User: A leucine sits on a helix of my target, a toxin from Gammaproteobacteria, offering a greasy surface beside two glutamates. I have a nanobody design aimed at that patch.

Target: MYELSEAAAKDIEQILQRSIVDFGLAQTEIYFHSLKTCLELLGENPGMGGGADDIRQGYRRFAHESHVIFYRASEQGILVVRILHKRMDANKHIEK

Starting nanobody: EVQLVESGGGLVQAGGSLRLSCVASGITISGKRLAWYRQPPGNERDWVATIDGDLLFYADSVKGRFTVSRDNAKNTLYLQMNSLEPEDTATYYCWDSRSKIWGQGTLVTVSS

Structure prediction before any mutation:
């Protein structure tokens, strides 16, 4: 099971809005379904991602398409902290 | 009773290829979420790949080299492994997310 931080939820909204502009509604629905499935898999298997201790102790990361999912373990699976574009500097966008 | 039976493991030289099979019984795999895991000698079981409907997901270490697929008529999950490296040496397991059943595993050894 996965939970979204407020920041991660806003990240998803912004990703979907940009995707609609760049690729249209139909492609965005496919991407959103794929993203949701990816988050579900991370919740079922928190070890899927690589370490991200360079950003913050205990954080992990998993690349999905053009984005990187940053998350940490929680009692019920994972907490998704942020979802950032691959070209963004995670140190500038993730609070420590 | 749900059973998953892996096969196709063996000894292969680095750079080689193998195709693993996981035959399912007691469940229908069509459209379901199924995965491959591997356990290197002396280490914990690591996720390798997942298929969920038409969606495919891979660990970074295997992207571009491994392909997961299924044959619904044979009720069989496959893992095509190309460009094998010694670090791919492990016992490979298939896993069904709904029943939470593991197969018994098939050993893959990659020599340098």

How do they meet?

Expert: The structures and binding changes here all come from computer prediction, with nothing measured at the bench. Numbering runs sequentially along each chain, without an antibody scheme.

That leucine is the target's L41, touched by T50 and F57 in the binder's CDR2, while binder D52 and L55 lie along the same helix. In CDR1, R33 pairs with the target's glutamates, E40 and E44. From the framework, Y37 hydrogen-bonds to target N45, and W47 rests on target M48 and F62.

User: What happens with binder swaps T to V at position 50 and L to R at position 55?

Expert: T50 touches target L41, and L55 lies against target H33, S34 and T37. Predicted affinity falls, so the starting sequence remains the working design. The variant has no reliable placement, which leaves the cause open, though charged arginine may be a poor substitute for leucine against this helix.

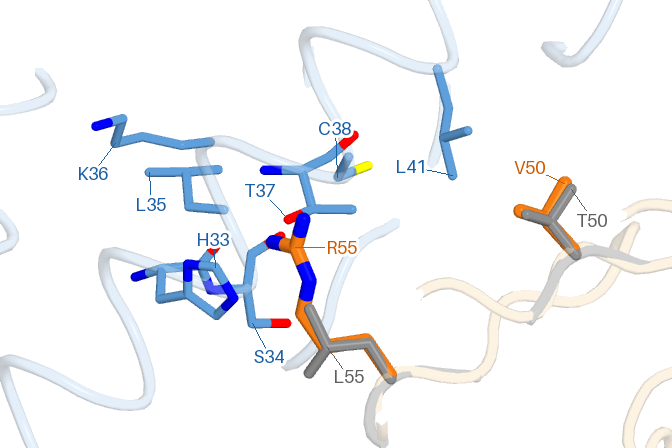
T to V at position 50 and L to R at position 55 are overlaid on the earlier pose, with old side chains gray, new ones orange and target residues, including S34, T37 and L41, blue. Throughout, dashed lines are the polar contacts of just the one model drawn; some don't hold up in repeat predictions, and the text doesn't count them.

User: What about R to S at position 33 with Y to Q at position 58?

Expert: R33 forms salt bridges with target E40 and E44, while Y58 only grazes target F62. This pair comes out behind in the prediction. Its binding geometry is uncertain, but serine is short and neutral, so loss of the charge pairing is a plausible cost.

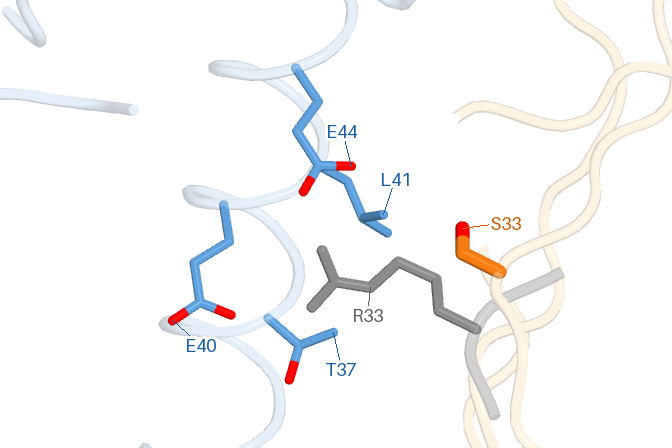
R to S at position 33 is shown with target T37, E40, L41 and E44.

User: And L to W at position 55 with Y to W at position 58?

Expert: L55 covers target H33, S34 and T37, and Y58 sits at the edge of target F62. The calculation disfavors the swaps. No dependable complex emerges, so it is only a guess that the bulky rings are hard to accommodate.

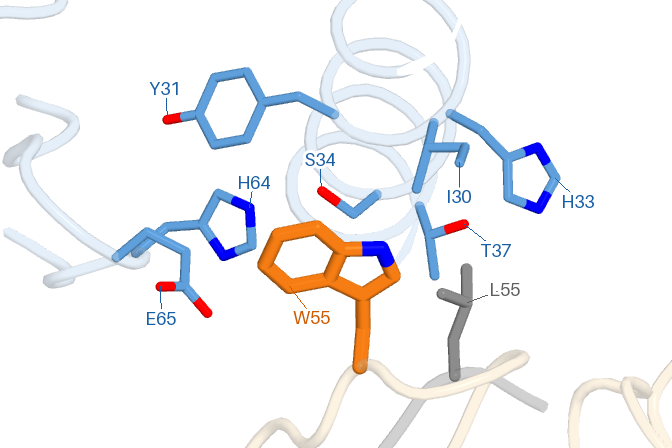
L to W at position 55 appears near target H33, S34, T37 and H64.

User: How do R to K at position 33 and L to F at position 55 fare?

Expert: R33 reaches both target glutamates, and L55 leans on the target helix around S34. The swaps are expected to reduce affinity. The new contacts are unclear, but keeping a positive charge and a hydrophobic side chain seems insufficient, suggesting that reach or shape also matters.

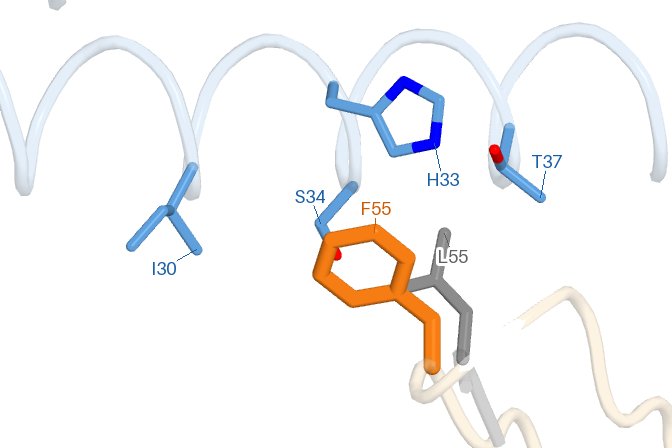
L to F at position 55 is drawn beside target I30, H33, S34 and T37.

User: The next round has T to G at position 50 and R to Q at position 98. What follows?

Expert: T50 contacts target L41, whereas R98 in CDR3 has no lasting partner. Predicted affinity rises sharply, and both swaps enter the working design. Neither new residue holds a steady contact. Elsewhere, however, binder A59 now meets target M48, and binder D60 makes a backbone-to-backbone hydrogen bond with M48 and touches target G49. Removing the threonine side chain may let this stretch settle closer, although the swaps' contributions cannot be separated.

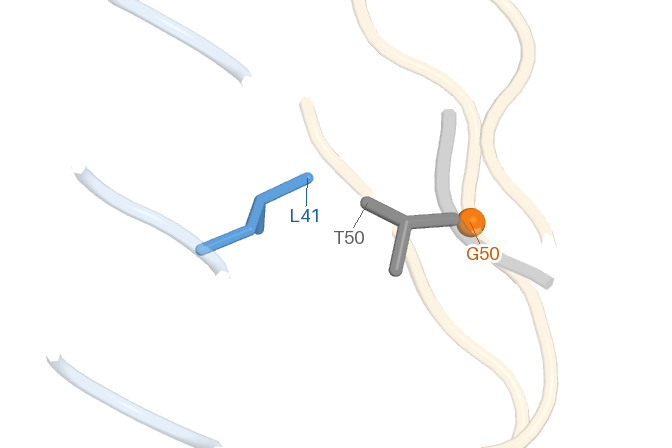
T to G at position 50 is shown next to target L41.

User: What of L to F at position 55 with F to L at position 57?

Expert: In the working design, L55 touches target S34 and T37, and F57 covers target T37, C38 and L41. The exchange comes out far behind in the prediction, without a trustworthy bound arrangement. Overall composition is unchanged, so where the ring sits probably matters.

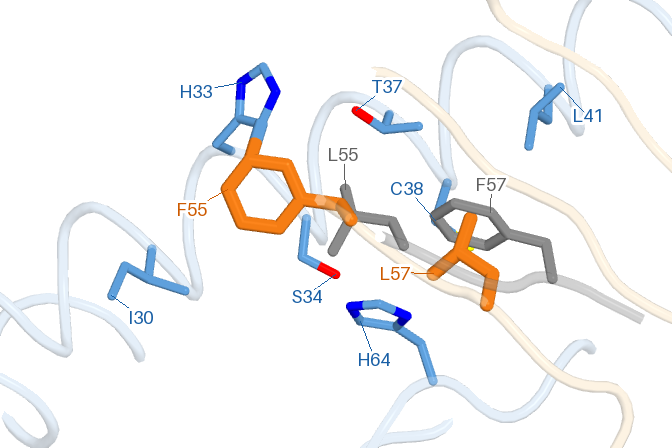
L to F at position 55 and F to L at position 57 appear with target S34, T37, C38 and L41.

User: And Y to T at position 58 with S to K at position 97?

Expert: Y58 brushes target F62, and S97 has no stable contact. The pair is expected to enhance affinity and joins the working design. K97 forms a salt bridge with target E44, while T58 still only brushes F62. Binder D60 loses a hydrogen bond to the backbone of target G50, and binder K63 leaves F62. The added charge pair plausibly outweighs these losses, though threonine may contribute too.

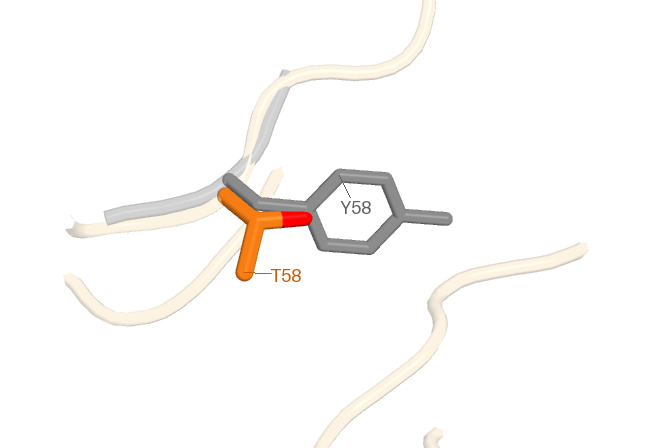
Y to T at position 58 is shown with no target residue close enough to draw.

User: What comes of L to G at position 55 and T to S at position 58?

Expert: L55 rests on target S34 and T37, and T58 skims target F62. Predicted affinity falls steeply. S58 keeps the glancing touch, but G55 makes no steady contact. Glycine has no side chain to cover the helix and may also loosen the loop.

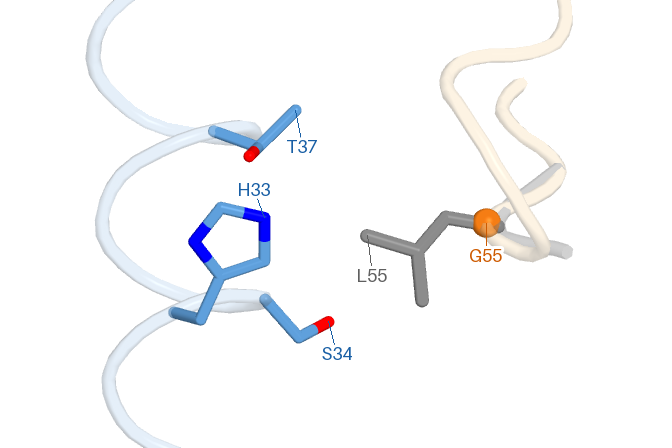
L to G at position 55 is drawn with target H33, S34 and T37.

User: How about T to N at position 58 with A to T at position 59?

Expert: T58 hardly reaches target F62, while A59 sits against target M48. The calculation strongly disfavors this round. N58 remains marginal, and T59 keeps the M48 contact while adding a hydrogen bond to its backbone. These contacts do not explain the loss.

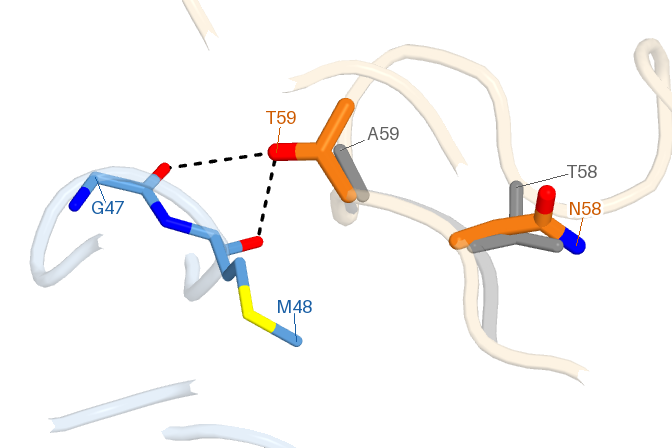
T to N at position 58 and A to T at position 59 appear beside target G47 and M48.

User: And R to T at position 33 with L to I at position 55?

Expert: R33 pairs with target E40 and E44, and L55 meets target S34 and T37. The swaps are expected to reduce affinity greatly. T33 has no steady partner, and I55 retains only S34. Lost charge pairing and poorer coverage of the helix could both contribute.

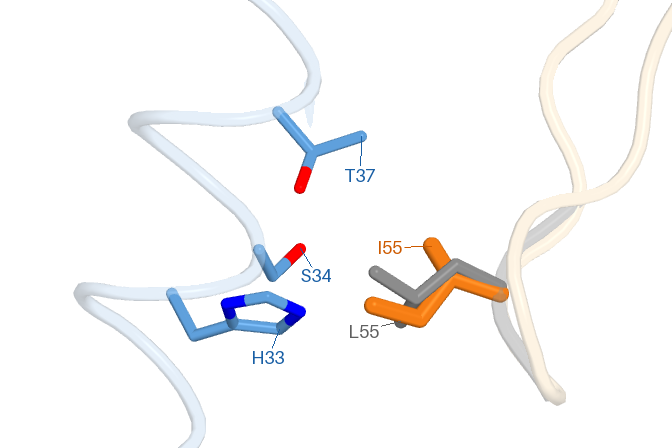
L to I at position 55 is shown against target H33, S34 and T37.

User: What happens with D to Y at position 52 and K to Q at position 100?

Expert: D52 touches target T37, and K100 has no regular contact. This variant comes out ahead in the prediction and becomes the working design. Y52 lies on target L41, as binder W47 now does too, while Q100 stays uninvolved. Binder R33 loses target E44 but keeps E40. Replacing an acid near an acidic patch with a ring that covers leucine is a plausible benefit, though neither swap is tested alone.

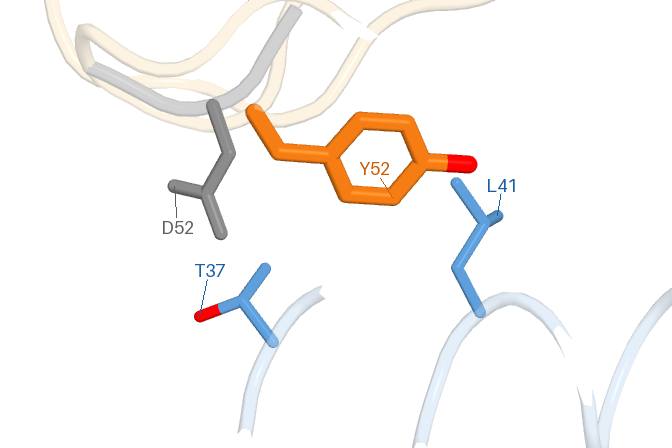
D to Y at position 52 is drawn with target T37 and L41.

User: What about F to W at position 57 and T to N at position 58?

Expert: F57 sits over target T37, C38 and L41, with T58 grazing target F62. Predicted affinity falls a long way. W57 keeps those partners and adds target F62 and H64, while N58 remains peripheral. The wider contact does not account for the result. The larger ring may fit awkwardly, or asparagine, present in an earlier losing pair, may be costly.

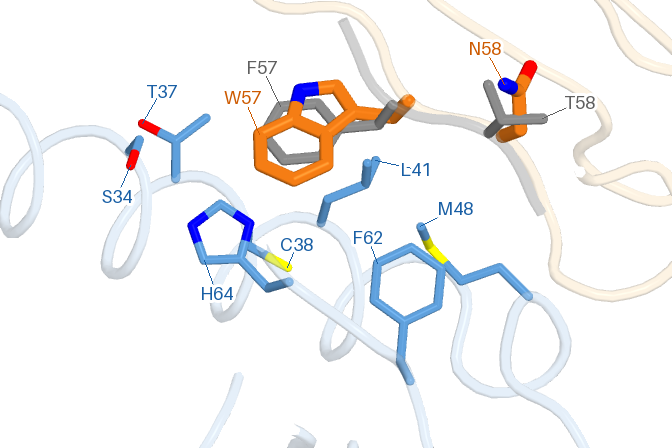
F to W at position 57 and T to N at position 58 appear with target C38, L41, F62 and H64.

User: And L to R at position 55 with F to Y at position 57?

Expert: L55 contacts target S34 and T37, and F57 contacts target T37, C38 and L41. The pair is disfavored by the calculation. R55 keeps S34 and bridges to target E65, while binder Y52 picks up T37. Y57 preserves the ring's contacts and hydrogen-bonds to the S34 backbone. These polar bonds perhaps fail to repay the cost of shedding water.

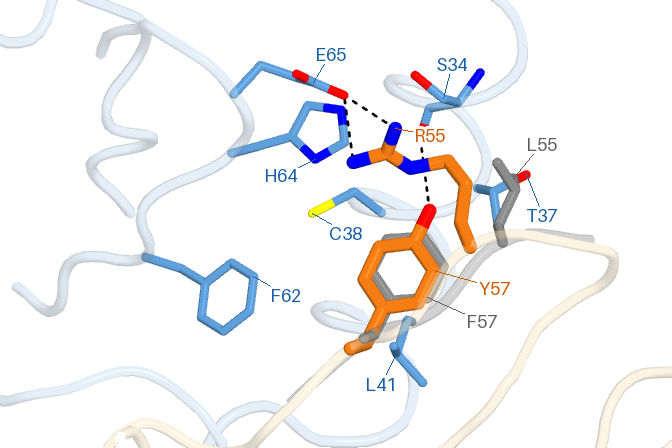
L to R at position 55 and F to Y at position 57 are shown with target S34, T37, L41 and E65.

User: How do T to L at position 58 and A to Y at position 59 fare?

Expert: T58 lightly touches target F62, and A59 meets target M48. The variant lands far behind in the prediction, and its placement is unresolved. Tyrosine may be too large where alanine approaches the target loop.

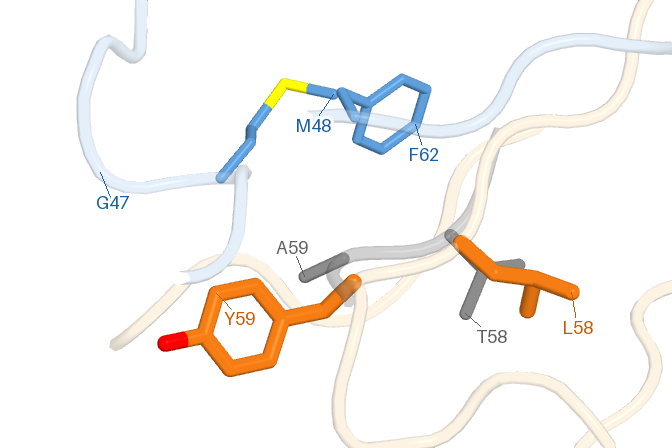
T to L at position 58 and A to Y at position 59 are drawn near target G47, M48 and F62.

User: What of R to I at position 33 with T to L at position 58?

Expert: R33 now bridges to target E40 alone, and T58 skims target F62. A large reduction in affinity is expected. I33 has no lasting contact, L58 stays marginal, and binder Y52 gains target T37. Losing the E40 salt bridge is a likely contributor.

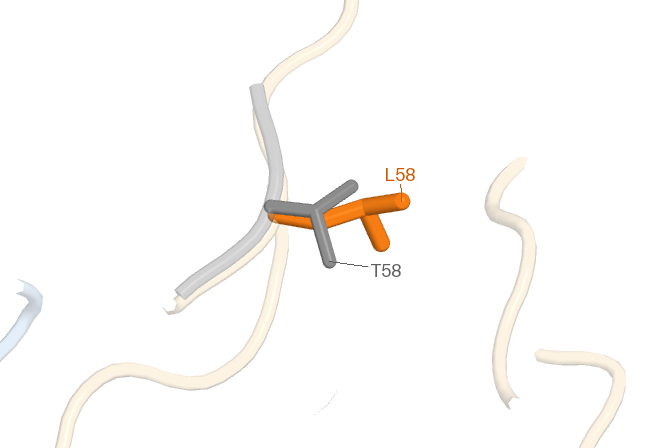
T to L at position 58 appears without any target residue in drawing range.

User: And Y to F at position 52 with F to R at position 57?

Expert: Both existing rings touch target L41, and F57 also covers target T37 and C38. Predicted affinity falls heavily. There is no reliable geometry to inspect, but putting a charge on that nonpolar patch seems costly, and the missing tyrosine hydroxyl could matter too.

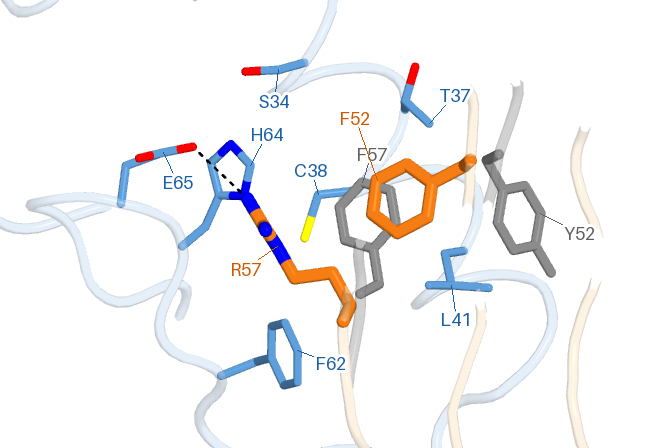
Y to F at position 52 and F to R at position 57 are shown with target T37, C38 and L41.

User: What follows from R to Q at position 33 and F to E at position 57?

Expert: R33 pairs with target E40, while F57 lies across target T37, C38 and L41. The calculation strongly disfavors the combination. Q33 has no steady partner. E57 touches target L41 and F62 and hydrogen-bonds to target H64, but leaves T37 and C38. Binder Y52 gains T37 and binder L55 gains H64, apparently too little to replace the ring and salt bridge.

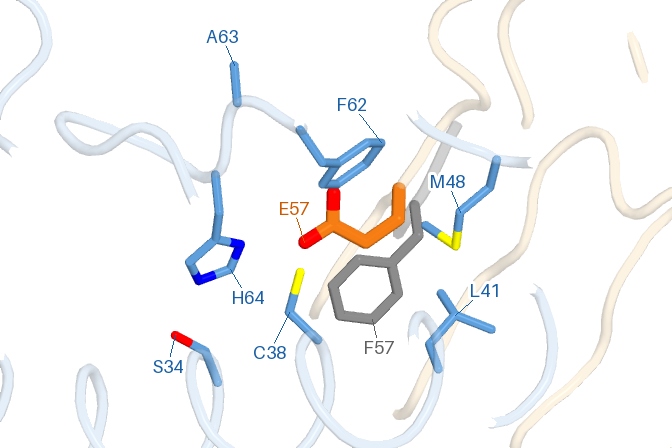
F to E at position 57 is drawn among target C38, L41, F62 and H64.

User: How about F to M at position 57 with K to R at position 97?

Expert: F57 covers target T37, C38 and L41, and K97 pairs with target E44. This round comes out well behind in the prediction, a large loss. R97 keeps the salt bridge, while M57 holds C38 and L41 but trades T37 for target F62. A flexible chain may replace a flat ring poorly, though arginine could share the blame.

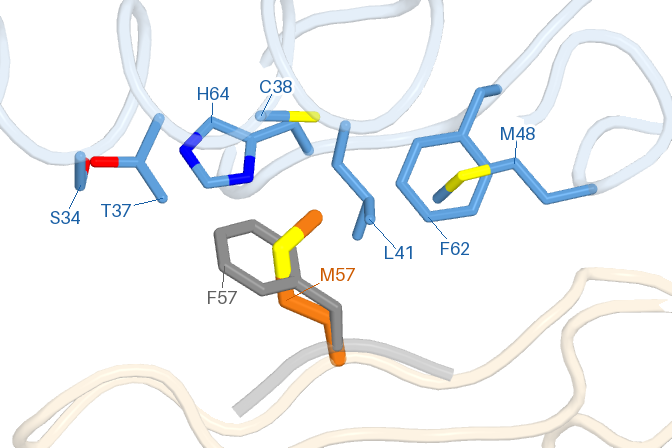
F to M at position 57 appears with target T37, C38, L41 and F62.

User: And T to N at position 28 with K to G at position 32?

Expert: Neither CDR1 residue has a steady target contact. Predicted affinity is essentially unchanged, and the working design stays as it is. The replacements also lack partners, which probably explains the indifference.

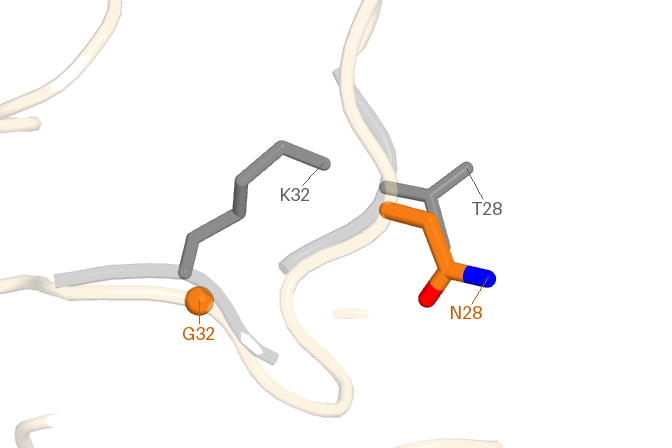
T to N at position 28 and K to G at position 32 are shown with no target residue near enough to draw.

User: Which design is best overall?

Expert: The working design, which is far ahead of the start in predicted affinity and has a confidently modelled interface. It carries T to G at position 50, D to Y at position 52, Y to T at position 58, S to K at position 97, R to Q at position 98 and K to Q at position 100.

Final nanobody: EVQLVESGGGLVQAGGSLRLSCVASGITISGKRLAWYRQPPGNERDWVAGIYGDLLFTADSVKGRFTVSRDNAKNTLYLQMNSLEPEDTATYYCWDKQSQIWGQGTLVTVSS

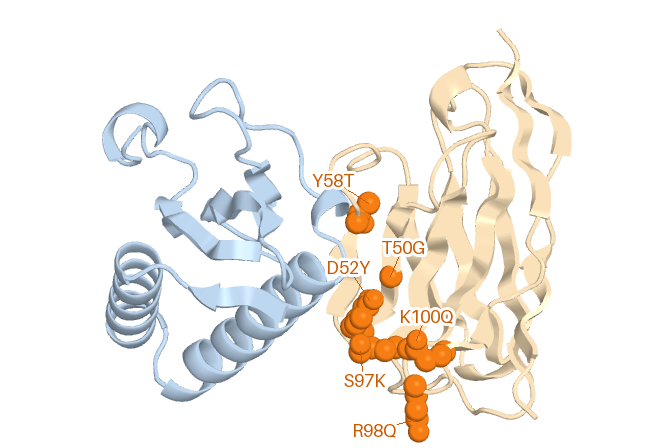
The whole final complex shows the target in pale blue and the binder in pale orange, with side chains that differ from the start as orange spheres.

User: So what does this target want from a binder?

Expert: The predictions favor aromatic cover for target L41 from binder W47, Y52 and F57, with binder L55 against target S34 and T37. Beside that patch, they favor long, positive side chains: R33 for target E40 and K97 for target E44. Small residues at binder positions 50 and 59 appear to let the backbone at binder D60 meet target M48, while binder Y37 hydrogen-bonds to target N45. Threonine is the preferred choice at binder position 58, although its contacts do not show why.

Because the swaps come in pairs, each preference is an inference. Still, the calculations disfavor every variant that replaces binder R33, L55 or F57, or enlarges A59, even when the replacement is chemically similar or adds a hydrogen bond or salt bridge.